# Nanobody replacements against an excisionase-family DNA-binding domain

The nanobody covers a surface made of helices and neighbouring loops on its target, an excisionase-family DNA binding domain-containing protein from Actinomycetes. All structures and binding effects described here are inferred by computation, and none has been measured.

Target sequence: MDVPDLPTVLDLPAAATLLGIGRTKAYELVRDDAWPTPIIRLGKLIKVPTRPLLDLLEGRVGPAA

Starting nanobody: QWQLVESGGGLVQAGGSLRLSCTASGFTGRIVQEGWYRQTAGNEREWVAFIIPGIVTRYADSVKGRFTISRDNAKNTVYLQMNSLKPEDTAVYYCATLTLESVQSPDSPFYWGQGTPVTVSS

Co-folded model of the target and the binder:
């Protein structure tokens, strides 16, 4: 797994890039309460914790068998 | 009470096809990822495929081009279409589900089905 020097939290456009989706789709997912990891809302700011997003993309969340 | 109900396993000749299904019910949280794992006796459980609905699907190299994961959101059901089956695909196949609430926990465990056996004969 490649975990470069990413910040502990991402803004939504950076999170969208990791998921391989466009900005418009990312905002749509958040608006529709369909984003697949935790988010933090600070007024209009949307922050995405990095670790849960990377774990989701590796398919390895939770204990290994 | 949550449930994961797997079906579609069985015996098939090499070159054949099977479609596995896994229907989720009773979960209190939103499902954000679903996948399939498989296990043979004496070996570790091997990842096969996962889907993040509406966003991405991913496959292990050993099944790319032969297996397709998909989801029916209305039925809360994930499918694994397995084509061009080989004897080495013989295993117990497990459905795995992750909720948003599980992702928020430090020990974000998958919820696992009971497994459905698949045997591919030559």

Numbering runs sequentially along each chain and follows no antibody scheme. At the start, CDR1 lies along the target's D33–P36 loop and reaches its L56. CDR2 meets target L19, L29, P36, L56, L57 and G59, while CDR3 touches target T37, P38, P52 and G59–V61. Each design is made from, and compared with, the best one so far, called the working design.

## Design 1: I55T/L100F/S108D

Provided I55T/L100F/S108D is present, the binder's hold is predicted to loosen. In the working design, I55 rests against target L19, L29 and P36, L100 lies on target T37 and P38, and S108 has no lasting contact. The variant cannot be placed reliably, so its contacts are unknown. A small, polar threonine may cover the hydrophobic patch poorly, but any of the three replacements could be responsible.

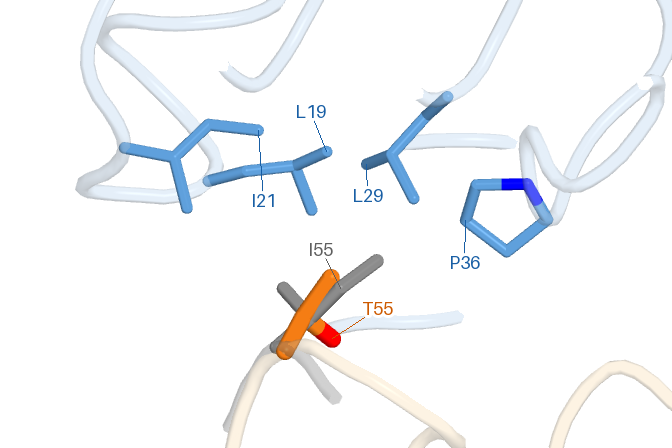
I55T laid onto the earlier pose, with the old side chain gray, the new one orange and target L19, I21, L29 and P36 blue. Dashes in these pictures mark polar contacts in a single prediction; some don't hold up in repeat predictions, and the text doesn't count them.

## Design 2: R30S/I55R/F110W

With R30S/I55R/F110W, the modelled hold on the target loosens. Binder R30 normally hydrogen-bonds to the backbone of target D33, A34 and W35, and binder F110 lies along target G59–V61. No dependable pose emerges. Serine is probably too short for those bonds, and arginine at 55 would bring charge to a nonpolar patch.

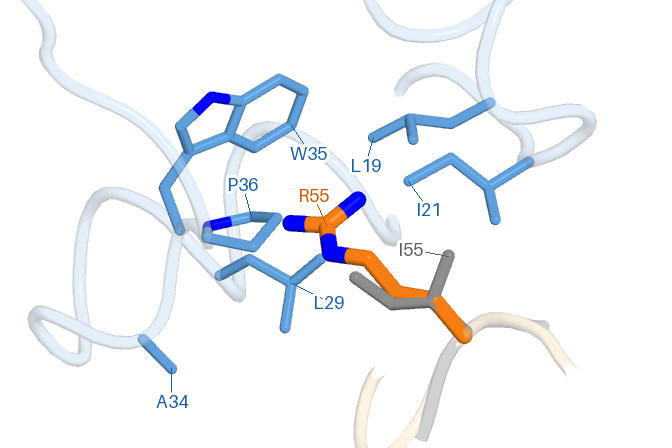
I55R overlaid on the earlier pose, near target L19, L29 and P36.

## Design 3: T57I/Q104W/P109D

The T57I/Q104W/P109D mutant looks like a step backward in the prediction. Beforehand, binder Q104 leans on target P38, binder P109 only grazes target G62, and binder T57 has no regular partner. The variant's placement is uncertain, and these sparse contacts do not explain the loss.

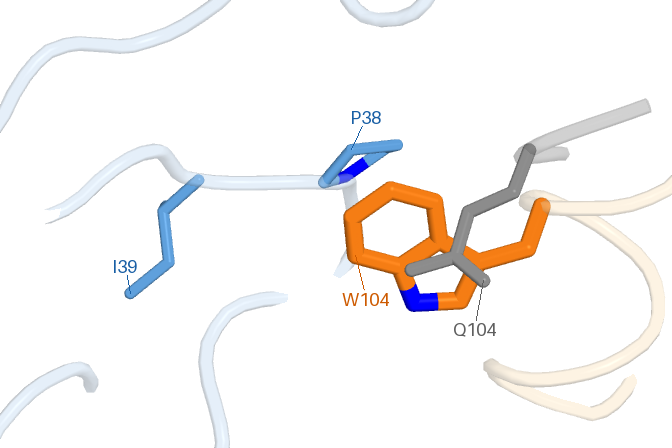
Q104W beside target P38 and I39.

## Design 4: R30W/V32M/I55W

If R30W/V32M/I55W is applied, binding is expected to go down. All three original side chains touch the target's D33–P36 loop, with binder V32 sitting on the proline. The variant finds no convincing pose. Added bulk may crowd the loop, and tryptophan cannot reproduce arginine's set of hydrogen bonds.

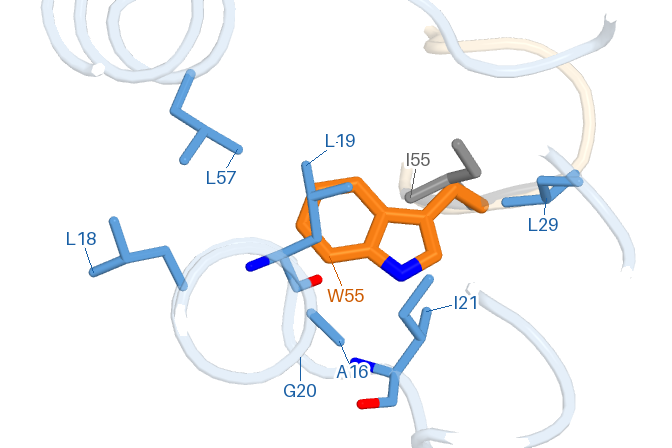
I55W laid onto the earlier pose, among target L19, I21, L29 and L57.

## Design 5: V32N/S108N/P109F

After V32N/S108N/P109F, the binder is predicted to bind more loosely. Of the residues replaced, only V32 has a steady contact, with target P36. A polar amide may suit that proline ring less well than valine does, though without a reliable new pose the cause stays open.

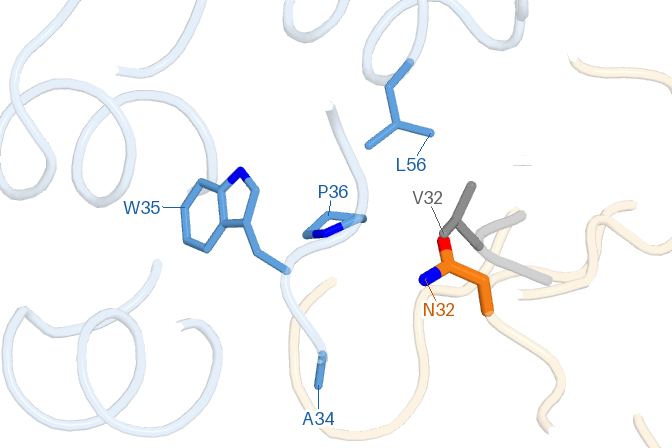
V32N with target A34, W35, P36 and L56.

## Design 6: R30G/R58Y

For R30G/R58Y, the computed consequence for complex formation is a loss. Both arginines bond to target backbone, R30 at the D33–W35 stretch and R58 at target L57. The variant has no trustworthy placement, possibly because polar anchors in both CDR1 and CDR2 are removed.

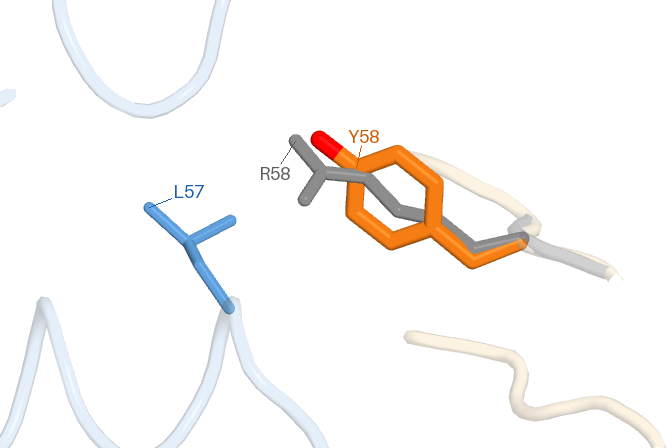
R58Y overlaid on the earlier pose, next to target L57.

## Design 7: V32I

Provided V32I is present, the hold is expected to loosen. Isoleucine keeps valine's branched, nonpolar character and adds just one carbon, yet the binder no longer settles into a clear pose. This suggests that the fit against target P36 leaves little spare room.

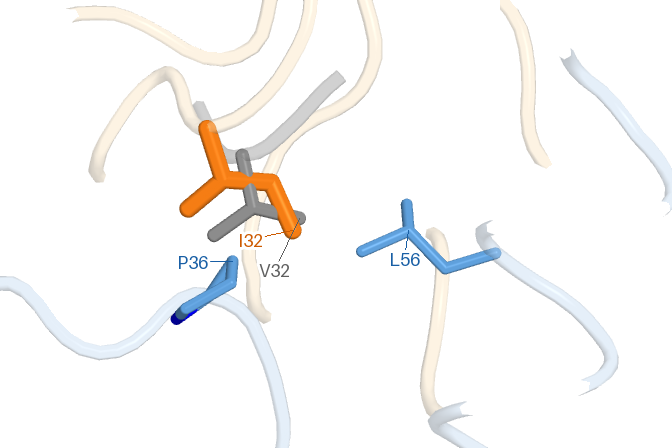
V32I near target P36 and L56.

## Design 8: R30M

With R30M, the predicted hold weakens. Methionine is long and flexible, but its side chain cannot donate hydrogen bonds to the backbone of target D33, A34 and W35. The pose becomes uncertain, which points to arginine's guanidinium group as the useful feature.

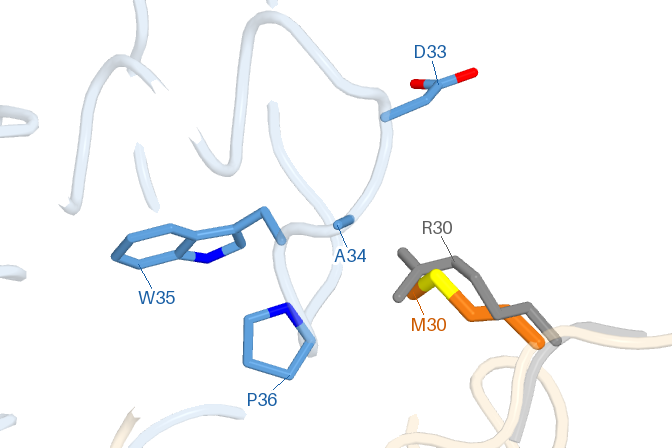
R30M beside the target's D33–P36 loop.

## Design 9: R30L

The R30L mutant looks like a step backward when modelled. Leucine could in principle keep arginine's contact with target A34, but not its hydrogen bonds, and again no reliable pose results. Hydrophobic contact seems a poor substitute here. The starting nanobody remains the working design.

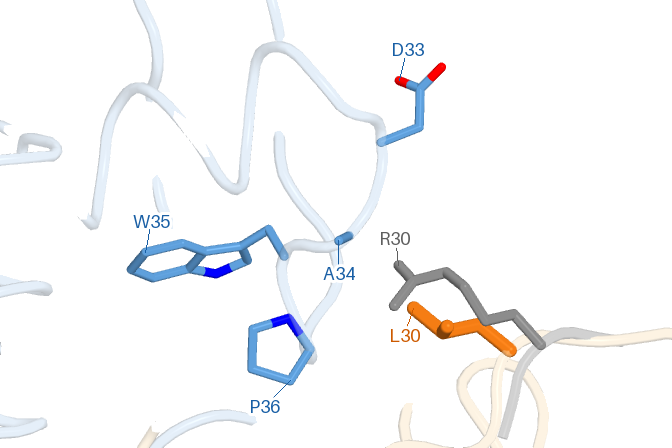
R30L with target D33, A34, W35 and P36.

## Design 10: Q33R

If Q33R is applied, predicted binding goes up. Like the glutamine, the arginine touches target L56 and bonds to its backbone. The differences lie elsewhere: binder V32 reaches target L56, binder R58 bonds to the backbone of target L19, and binder V103 meets target D55. Binder F50 and L100 let go of target G59 and P38, respectively.

A positive side chain may suit the exposed carbonyls at the end of this target helix, although the residue's own contacts do not explain the gain. Q33R enters the working design.

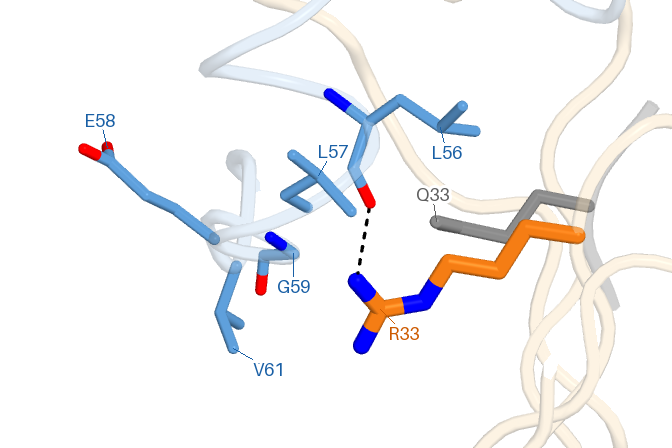
Q33R near target L56, L57, E58, G59 and V61.

## Design 11: P53I/P106G

After P53I/P106G, the binder is predicted to bind much more tightly. Neither proline has a steady contact, and neither does the new G106, but I53 now lies against target L29 and P36. Binder R33 and Y37 gain bonds to the backbone of target E58 and R60, respectively, and binder W47 meets target G59. The recent contacts of V32 with target L56 and R58 with target L19 disappear, as does that of binder I55 with target P36.

Isoleucine plausibly covers a nonpolar spot that proline leaves open. Removing either proline could also let its loop relax, so the credit cannot be divided. Both replacements are carried forward.

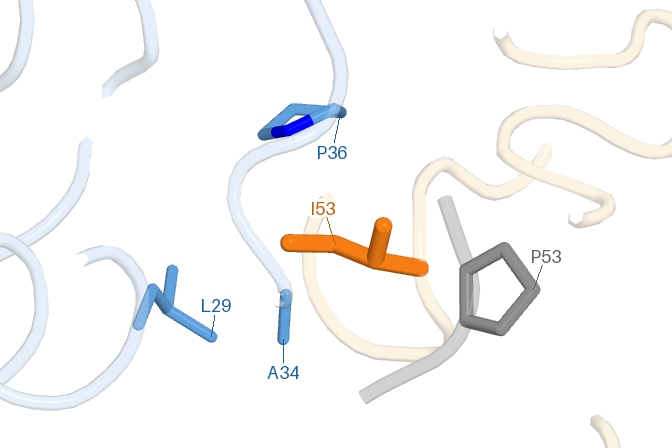
P53I with target L29, A34 and P36.

## Design 12: V56L

For V56L, the computed effect on complex formation is a loss. Binder V56 touches target L19, and leucine extends that contact to target I21. However, binder I52 loses target L19 and binder P109 loses target P63. The longer side chain may displace its neighbour more than it helps, and valine stays.

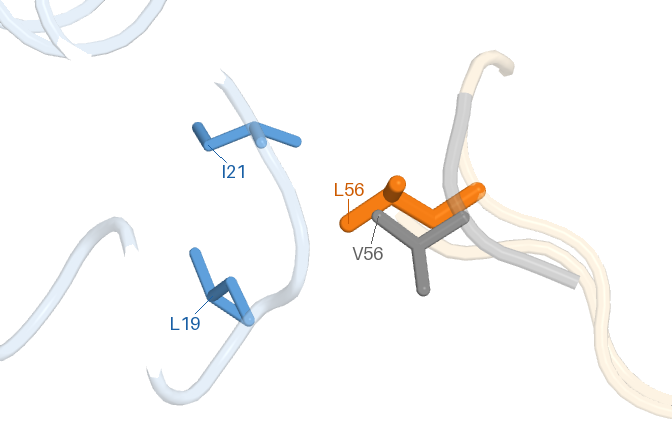
V56L beside target L19 and I21.

## Design 13: F50L/I53L

Provided F50L/I53L is present, the modelled hold loosens greatly. Binder position 50 trades target L57 and E58 for G59, while position 53 keeps target P36 but loses L29. Binder R30 loses its bonds to target A34 and W35, and binder R33 its bond to target E58. New contacts from binder W47, I52 and W112 do not compensate. The altered CDR2 shapes may shift the binder enough to unseat CDR1.

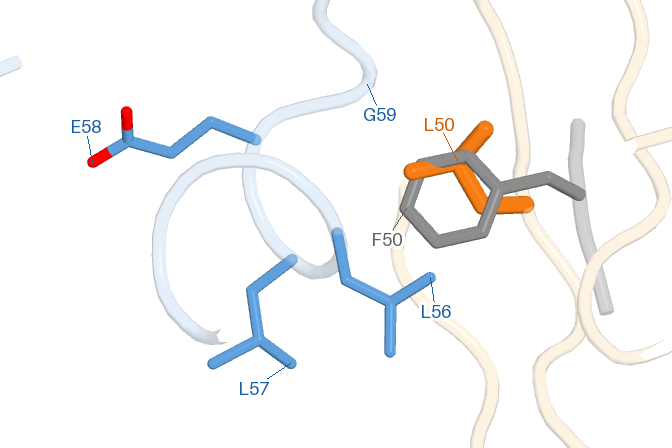
F50L near target L56, L57, E58 and G59.

## Design 14: R30Q/I53E

With R30Q/I53E, the predicted hold is far looser. The variant cannot be positioned with confidence. Glutamine has less reach than arginine toward the backbone of target A34 and W35, and glutamate would put a charge against nonpolar target L29 and P36. Either could be costly.

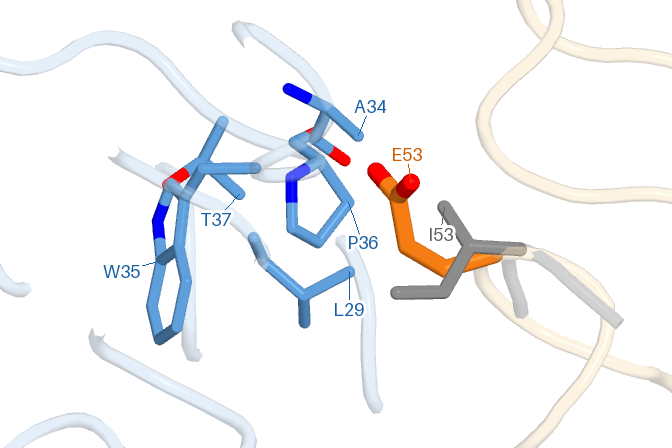
I53E laid onto the earlier pose, near target L29, W35 and P36.

## Design 15: F50L/P109V

The F50L/P109V mutant looks like a large step backward in the prediction. Binder L50 again touches target G59 instead of L57 and E58, and V109 lacks the proline's contact with target P63. Binder R30 exchanges its bonds to target A34 and W35 for one to D33, binder R33 moves from target E58 to D55, and binder W47 bonds to target E58. The resemblance to design 13 casts suspicion on F50L, though neither design tests it alone.

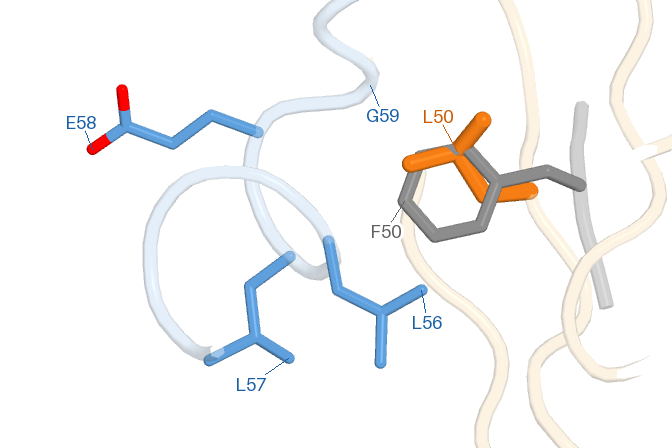
F50L beside the target's L56–G59 stretch.

## Design 16: I52L/I53L

If I52L/I53L is applied, computed binding falls sharply. Binder I52 spans target L19, P36 and L56, whereas leucine retains only L56, and position 53 again loses target L29. Binder R30's bonds to target A34 and W35 also go, along with binder V56's contact with target L19, while binder L100 picks up target P36. Leucine and isoleucine are isomers, so the position of the branch appears to matter at one or both sites.

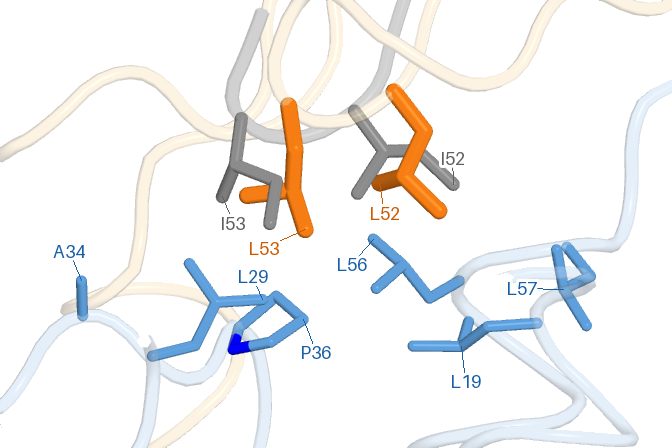
I52L and I53L among target L19, L29, P36 and L56.

## Design 17: S102N/V103S/P109S

After S102N/V103S/P109S, the binder is expected to bind more tightly. Binder V103 rests on target P52, whereas S103 forms a backbone-to-backbone hydrogen bond with target I39. Position 102 has no steady partner before or after, and position 109 gives up target P63. Binder R30 regains its bond to target D33, and binder R33 touches target G59 and moves a bond from target E58 to R60. Binder Y37 loses its bond to target R60, and binder W47 leaves target G59.

The smaller serine at 103 may let the CDR3 main chain approach the target, but its effect is not isolated. All three replacements join the working design.

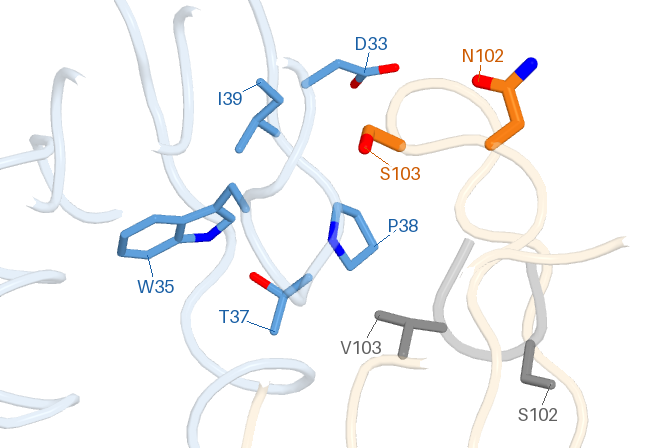
V103S and S102N, with the old binder laid onto the new pose, near target T37, P38 and I39.

## Design 18: R30V

For R30V, the predicted consequence for complex formation is a loss. Where arginine bonds to the backbone of target D33, A34 and W35, valine merely brushes D33. Binder L100 and S103 add contacts with target P36 and I39, respectively, but these apparently do not repay the missing hydrogen bonds. Arginine stays.

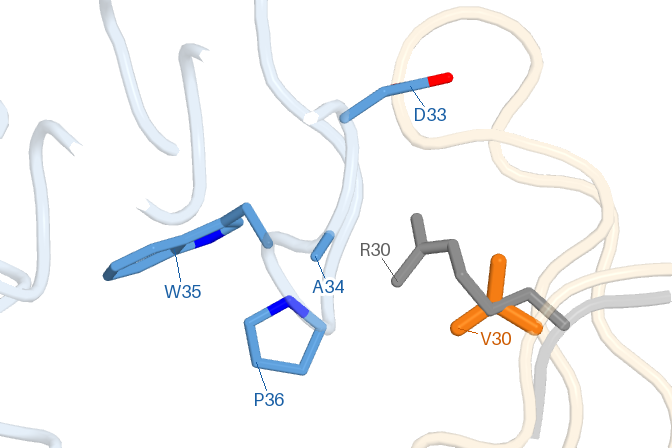
R30V with target D33, A34, W35 and P36.

## Design 19: F50R/L100M

Provided F50R/L100M is present, the hold is predicted to loosen greatly. Binder F50 lies across target L57, E58 and G59, and arginine replaces that broad contact with a bond to the L57 backbone. Binder M100 keeps target T37 and adds P36, and binder I52 gains target L57. Meanwhile binder R33 loses its bond to target R60, and binder Y37 loses target G59 and V61. The aromatic ring may support this whole region, though L100M could share the blame. Neither replacement is kept.

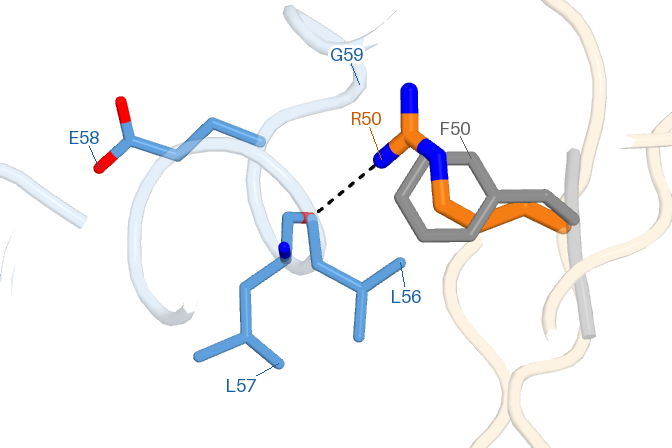
F50R near target L56, L57, E58 and G59.

## The resulting nanobody

Design 17 is the best overall, carrying Q33R/P53I/S102N/V103S/P106G/P109S. It is predicted to bind far better than the starting nanobody, and its interface is modelled with confidence.

Final sequence: QWQLVESGGGLVQAGGSLRLSCTASGFTGRIVREGWYRQTAGNEREWVAFIIIGIVTRYADSVKGRFTISRDNAKNTVYLQMNSLKPEDTAVYYCATLTLENSQSGDSSFYWGQGTPVTVSS

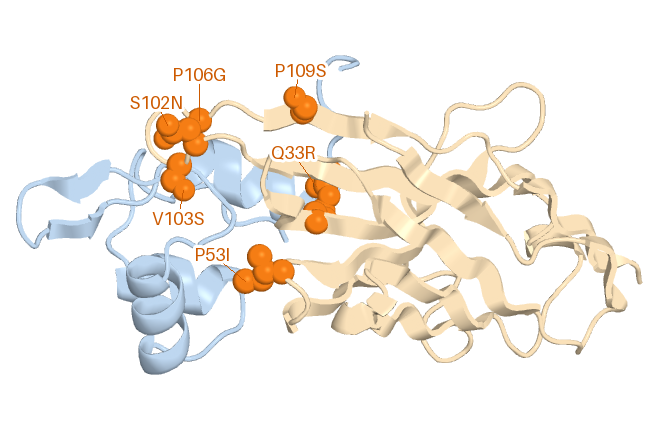
The whole final complex, with the target pale blue, the binder pale orange and side chains that differ from the start as orange spheres.

## What the predictions favor

The predictions favor hydrogen bonds to the target's exposed backbone. Arginine at binder position 30 serves the target's D33–W35 loop, and arginine at 33 reaches target D55, L56 and R60. Binder Y37 and R58 add bonds to target G59 and L57, respectively. The main chain of binder S103 pairs with target I39, perhaps helped by its small side chain.

They also favor closely fitted nonpolar side chains over target L19, L29, P36 and L56: valine at binder positions 32 and 56, and isoleucine at 52 and 53. Phenylalanine at binder position 50 covers target L57–G59, while binder Y37, F110 and W112 gather around target V61.

The clearest things to avoid are nonpolar replacements for binder R30 and larger side chains at 32 or 56, each of which weakens predicted binding on its own. Combined replacements also argue against removing the ring at 50, swapping isoleucine for leucine at 52 and 53, and placing polar or charged groups at 53 or 55.